Scientist: What surface does this 94-residue minibinder cover on Flavobacterium phosphoribosylpyrophosphate synthetase?

The target sequence is: MNPYNNLTEALEGLICQGYNKNFVLKKDCLKVRNSKDKINLNEFQVQQMYHFDDPDPKFKAIIYGVFCERDGTKGLLVTDREILSKSNSQEIENKLEQKSIL

The starting binder is: SLRREIRRLKLQIKELMTRIFQVAFELRENRGIDYRVRITMEDGRIRIRVQPPGGPPTYRTEEVDFDRPEREDRDALERAKRALRRLLRELEAA

Modelled complex:
């Protein structure tokens, strides 16, 4: 169930929902962009995840709405399926693809 | 490799778009400065439309055409990245 037609709509929608931090994917954790602050696997939950194709089918995007349990803040992680699958640990890939049952 | 460089540029562009929308939202919500930014990616082109507060919309970037040779894709992506960085600096200075 994806209410967004493209990455731009998802960015605007999630930002309006309070996802105002910017995360960067590291090998086994998330990092707050332009900060040394690291978010470990047990310190965040993925609340929303959407896939988009861009105009080039080889250039796919994934956007994650992430809740940081440590400080109660929300942020965005935008990444690429190829980067996610080739360079990250299995643990973080499993975490990012795991949707919790409510 | 050229393929790896192109992949990195595409990710950097997505990160710049994210930051641009965040800054535009902060300007509107926290300071009452209503920049309207639209960025679309389709048909191998990136188009940026910016409407500053109280002004007419402007088209702040060139169309970037993802041509068939990978070297030309890299050059187009570099131009798009530079255009997005310029926009981000403008918003941060607003």
């Amino acid at each position: 169930m994806n209410p967004y037609n493209n990455l731009t709509e998802a960015l605007e929608g999630l930002i309006c929902q309070g996802y105002n931090k910017n995360f960067v994917l590291k090998k086994d954790c998330l990092k707050v962009r332009n900060s040394k602050d690291k978010i470990n696997l047990n310190e965040f939950q993925v609340q929303q995840m959407y896939h988009f194709d861009d105009p080039d089918p080889k250039f796919k995007a994934i956007i994650y709405g992430v809740f940081c349990e440590r400080d109660g803040t929300k942020g965005l992680l935008v990444t690429d399926r190829e980067i996610l699958s080739k360079s990250n640990s299995q643990e973080i890939e499993n975490k990012l693809e795991q949707k919790s049952i409510l | 490799s050229l393929r790896r460089e192109i992949r990195r540029l595409k990710l950097q562009i997505k990160e710049l778009m994210t930051r641009i929308f965040q800054v535009a939202f902060e300007l509107r919500e926290n300071r009452g400065i209503d920049y309207r930014v639209r960025i679309t990616m389709e048909d191998g082109r990136i188009r940026i439309r910016v409407q500053p507060p109280g002004g007419p919309p402007t088209y702040r970037t060139e169309e970037v055409d993802f041509d068939r040779p990978e070297r030309e894709d890299r050059d187009a992506l570099e131009r798009a990245k530079r255009a997005l960085r310029r926009l981000l600096r403008e918003l941060e200075a607003a």

Colleague: Its first helix lies across a largely hydrophobic patch of helices, strands and loops, bordered by charged side chains. All structures and binding effects here are computed predictions, not measurements. Residues belong to the binder unless I assign them to the target.

Scientist: F25 rests against target I15 and C16, while E92 has no lasting contact. Is F25H/E92R expected to increase affinity?

Colleague: Yes, an increase is expected, making this the running best. H25 touches the same pair, and R19 now meets target R33 despite their like charges. These contacts don't explain the gain, and neither change can be credited alone.

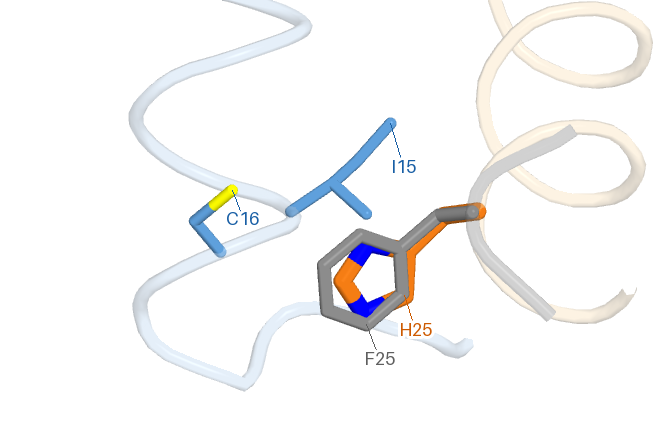
F25H beside target I15 and C16, with the old side chain gray, the new one orange and target residues blue. Each close-up shows one of several predicted models, with close polar atoms joined by dashes; the text counts only contacts that most of the models share.

Scientist: L11 sits against target T79 and I83, and L77, in the second helix, grazes target F59. How would L11T/L77E change the interaction?

Colleague: It is predicted to weaken it greatly. No reliable bound arrangement emerges, so there are no new contacts to read. Replacing two leucines with polar residues may cost hydrophobic contact or disturb the fold.

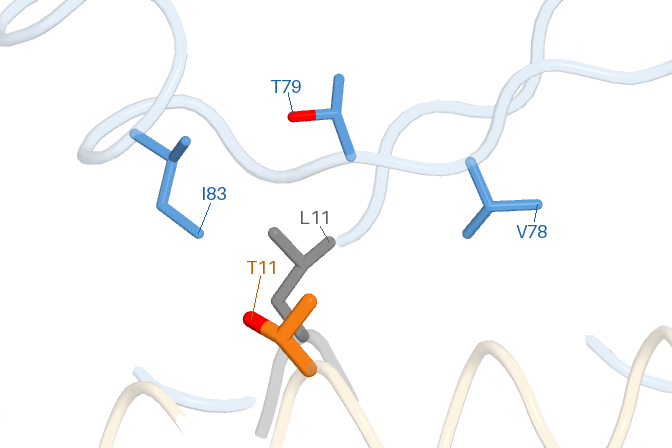
L11T with target V78, T79 and I83.

Scientist: E15 forms a salt bridge with target R33, M17 touches target L11, I39's backbone hydrogen-bonds to target T8, and D73 brushes target K58. What happens to affinity with E15I/M17L/I39V/D73T?

Colleague: Predicted affinity falls. I15 touches target R33 without the salt bridge, L17 hardly reaches target L11, V39 keeps the backbone bond, and T73 has no lasting contact. Looser packing at 17 may contribute, but the four effects are inseparable.

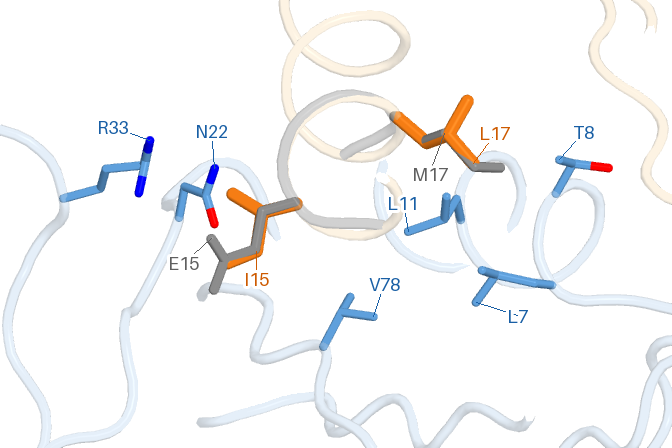
E15I and M17L with target L11, R33 and V78.

Scientist: L11 lies against target T79 and I83. Is the L11Y variant predicted to strengthen or weaken binding?

Colleague: It is predicted to weaken it. Tyrosine meets the same two residues, so the contacts alone give no reason. Its rigid ring may fit less well than leucine's smaller, branched side chain.

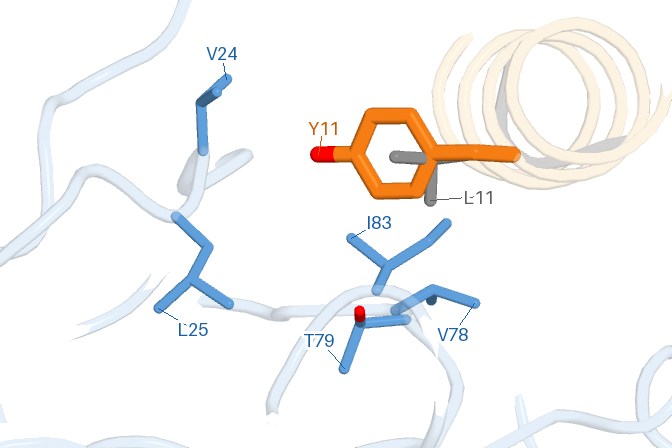
L11Y with target V78, T79 and I83.

Scientist: E15 still pairs with target R33. Give me a call on E15Q: keep, cut, or indifferent?

Colleague: Keep; predicted binding improves, and this becomes the running best. Q15 gives up the salt bridge to lie against target V78 and hydrogen-bond to its backbone. T18 also reaches that valine, and K14 reaches target L7. Unlike glutamate, glutamine can donate a hydrogen bond, which probably suits this target strand.

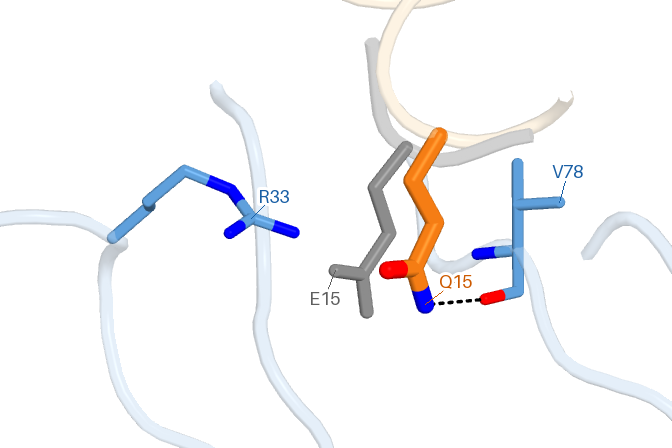
E15Q with target R33 and V78.

Scientist: D43 sits in a loop without a persistent target contact. Is D43F expected to increase affinity?

Colleague: No; a decrease is expected. F43 finds no partner either, and M17 loses contact with target L7. The cause is unclear, though an altered loop conformation is possible.

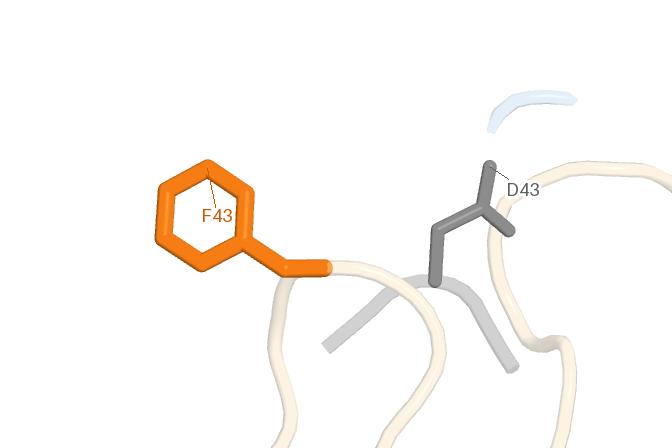
D43F, with the old binder laid onto the new pose and no target residue near enough to draw.

Scientist: R7 touches target F59 and E82, L11 target T79 and I83, M17 target L7, and F21 target T8 and L11. How would R7I/L11M/M17W/F21I change the interaction?

Colleague: It would weaken it sharply, by prediction. I7, M11 and I21 all contact the target, and W17 spreads across target L7, L11 and F59 while hydrogen-bonding to target T8. However, Q15 loses its bond to target V78, and T18 leaves target L76. The new side chains may together shift the helix, costing more than the added contacts repay.

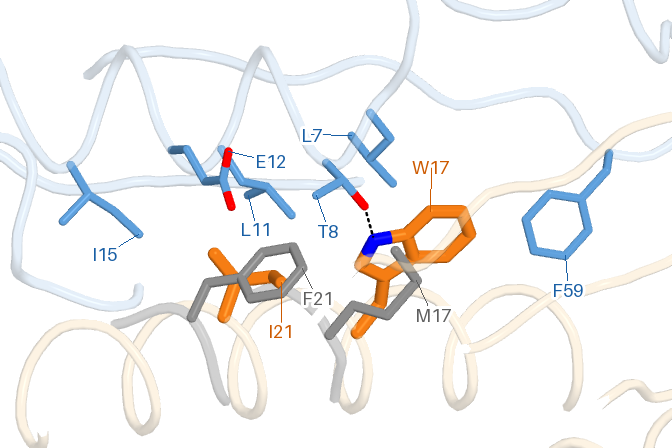
F21I and M17W with target L7, T8, L11, E12 and F59.

Scientist: K14 lies against target L7 and A61. What happens to affinity when K14I is introduced?

Colleague: Predicted affinity rises, and K14I joins the running best. I14 nestles among target L7, F59 and V78, and binder L11 also reaches that valine. These hydrophobic neighbours probably favor isoleucine because it fills the space without burying a charge.

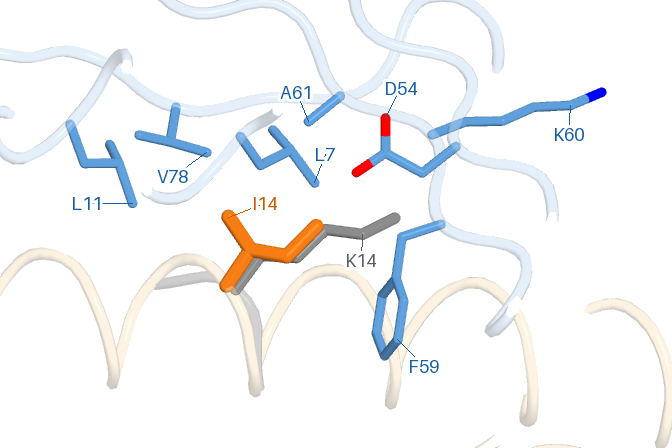
K14I with target L7, F59, A61 and V78.

Scientist: L11 now touches target V78 and T79. Is L11E predicted to strengthen or weaken binding?

Colleague: It is predicted to weaken it greatly. E11 touches only target I83, and Q15 loses its hold on target V78. A carboxylate is costly to remove from water, so it probably cannot take leucine's place against the valine.

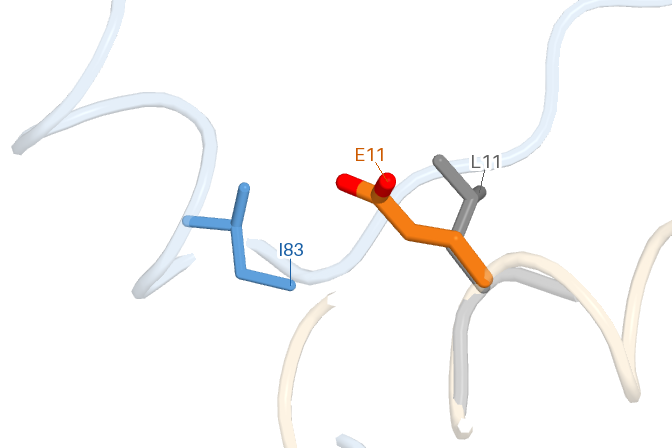
L11E with target I83, the old binder laid onto the new pose.

Scientist: T18 contacts target L11, L76 and V78. Give me a call on T18I: keep, cut, or indifferent?

Colleague: Cut; predicted binding worsens. I18 keeps those neighbours, but Q15's hydrogen bond to target V78 disappears. The larger side chain may crowd Q15, one helical turn away, even though hydrophobic surroundings would seem to suit isoleucine.

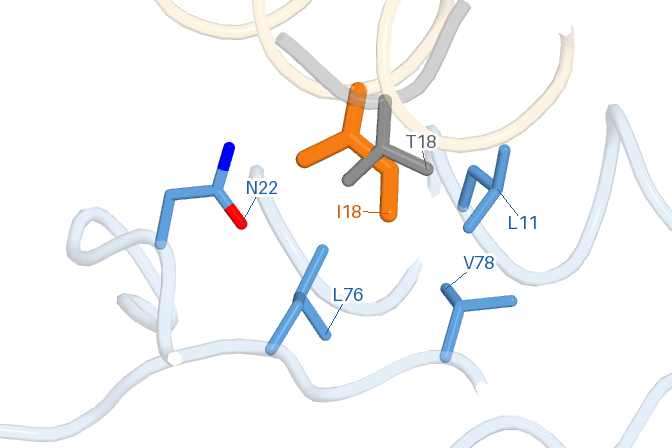
T18I with target L11, L76 and V78.

Scientist: L11 meets target V78 and T79, I14 target L7, F59 and V78, and F21 target T8, L11 and E12. D43 lies near the similarly charged target D56. Is L11M/I14E/F21K/D43E expected to increase affinity?

Colleague: No; a large decrease is expected, and the binder cannot be placed with confidence. Putting charges at two hydrophobic contact positions, 14 and 21, is a plausible cause, though neither is isolated.

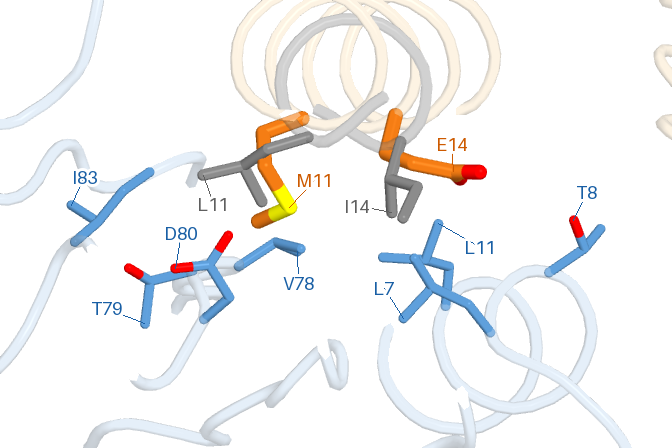
I14E and L11M with target L7, V78 and T79.

Scientist: F21 covers target T8, L11 and E12, while M41, on the first strand, touches target L7, P57 and F59. How would F21I/M41L change the interaction?

Colleague: The modelled interaction would be much weaker. I21 trades target T8 for target I15, and L41 only skims target L7 and T8. Losing the broad ring, methionine's reach, or both could be responsible.

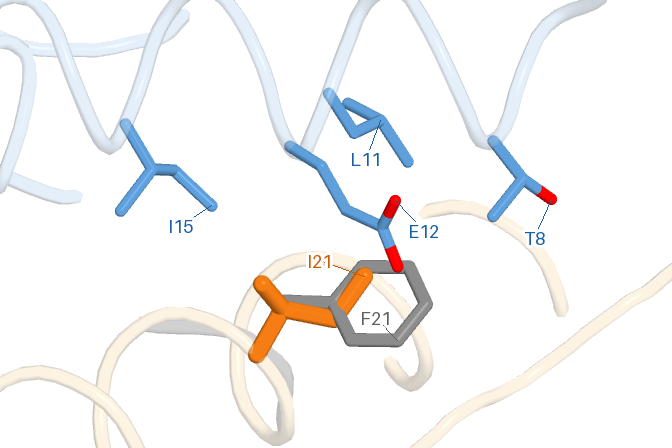
F21I with target T8, L11, E12 and I15.

Scientist: R7 forms salt bridges with target D80 and E82, and F21 still covers target T8, L11 and E12. What happens to affinity with R7A/F21I?

Colleague: Computed affinity falls steeply. A7 loses the bridges and merely brushes target I83, while I21 again shifts toward target I15. Every variant replacing F21 fares much worse, suggesting the ring matters, but each carries other changes too.

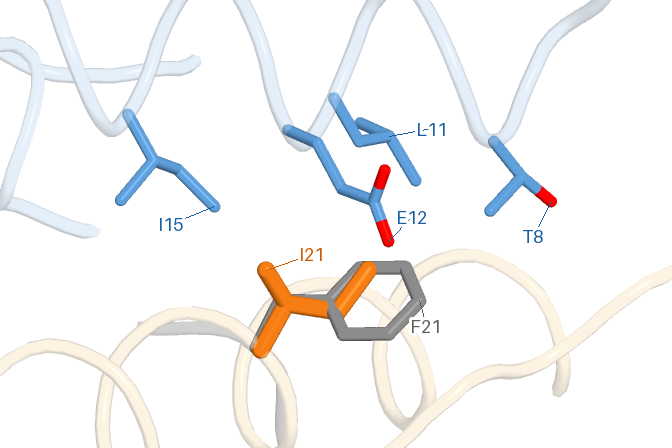
F21I beside target T8, L11, E12 and I15.

Scientist: I14 sits among target L7, F59 and V78. Is I14Y predicted to strengthen or weaken binding?

Colleague: It is predicted to weaken it. Y14 leaves target F59, reaches target A61 and T79, and hydrogen-bonds to target D80. Meanwhile, binder L11 and Q15 both lose target V78. The ring probably gains its contacts by displacing its neighbours.

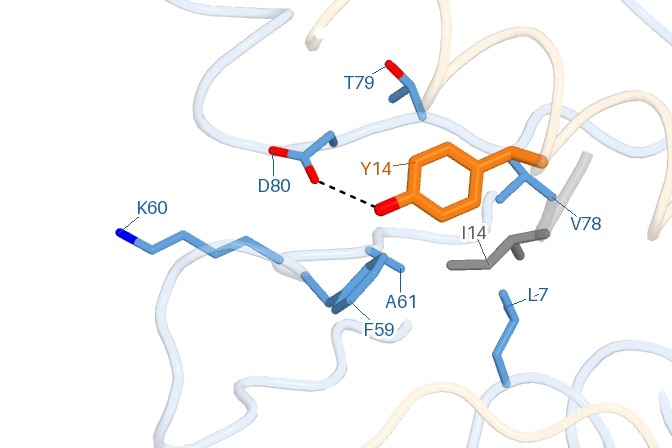
I14Y with target L7, F59, V78 and D80.

Scientist: L11 still rests on target V78 and T79. Your call on L11F: keep, cut, or indifferent?

Colleague: Cut; predicted binding worsens greatly. F11 keeps both contacts and adds target F59, but Q15 and T18 no longer fit snugly against target V78. As with tyrosine here, an aromatic ring seems to be a poor shape for the space.

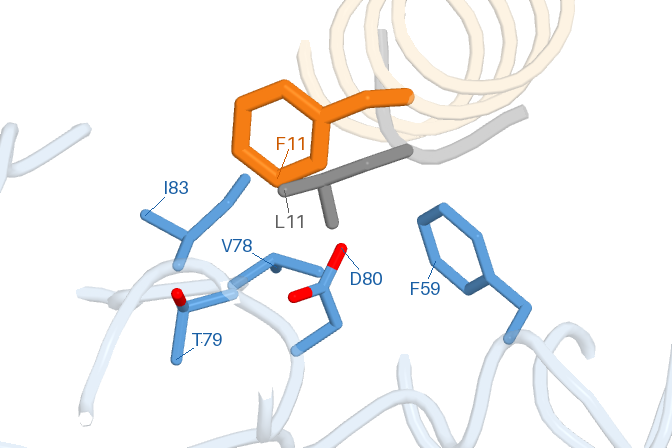
L11F with target F59, V78 and T79.

Scientist: R19 lies against the similarly charged target R33, H25 touches target I15, and neither F66 nor D73 has a lasting contact. Is R19Q/H25F/F66E/D73R expected to increase affinity?

Colleague: Yes, an increase is expected, and all four carry forward. Q19 still touches target R33, F25 meets target I15 and C16, and R73 has no stable partner. E66 touches target P55, though it sits near the negative target D54. Relieving repulsion at 19 is a plausible contributor, but no variant isolates it.

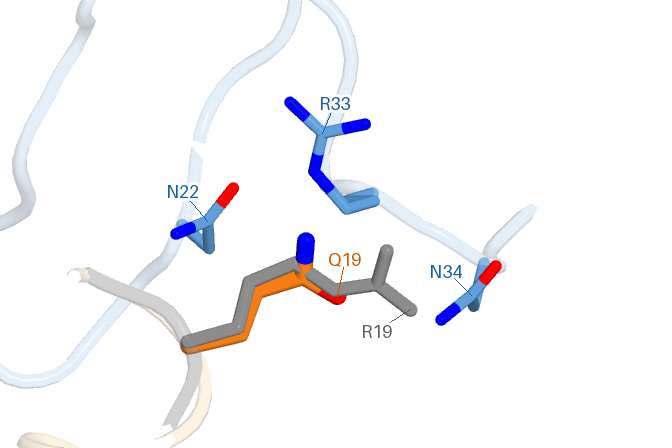
R19Q with target N22, R33 and N34.

Scientist: Which design ranks best overall?

Colleague: That variant, which is predicted to bind far better than the start. It carries K14I/E15Q/R19Q/F66E/D73R/E92R, with position 25 back to phenylalanine.

Its sequence is: SLRREIRRLKLQIIQLMTQIFQVAFELRENRGIDYRVRITMEDGRIRIRVQPPGGPPTYRTEEVDEDRPERERRDALERAKRALRRLLRELRAA

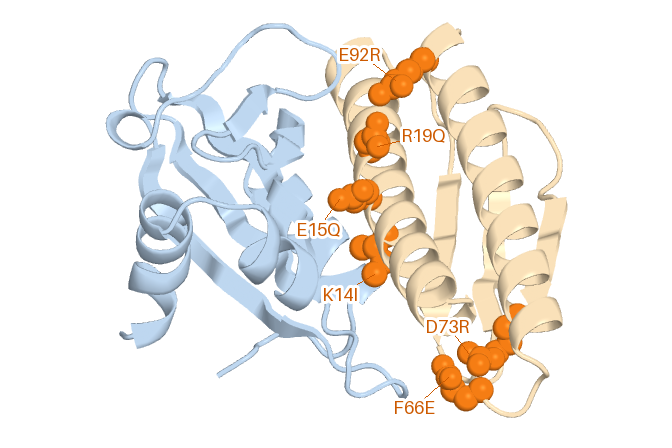
The whole final complex, with the target pale blue, the binder pale orange and side chains that differ from the start as orange spheres.

Scientist: What does this target want from a binder?

Colleague: The predictions favor a closely fitted first helix, with leucine at 11 and isoleucine at 14 against target F59 and V78. They favor glutamine at 15, bonding to that valine's backbone, and threonine over the larger isoleucine at 18. Only K14I and E15Q show predicted gains as single changes.

Less directly, they support phenylalanine at 21 over target T8, L11 and E12, arginine at 7 near target E82, and a neutral residue at 19 beside target R33. Q22 and I39's backbone supply further modelled hydrogen bonds, and either histidine or phenylalanine appears acceptable at 25.

They argue against charge at 11 or 14, aromatic rings at 11, tyrosine at 14 and phenylalanine at loop position 43. Added bulk fares poorly in these predictions when it loosens the fit around target V78, even if it makes new contacts.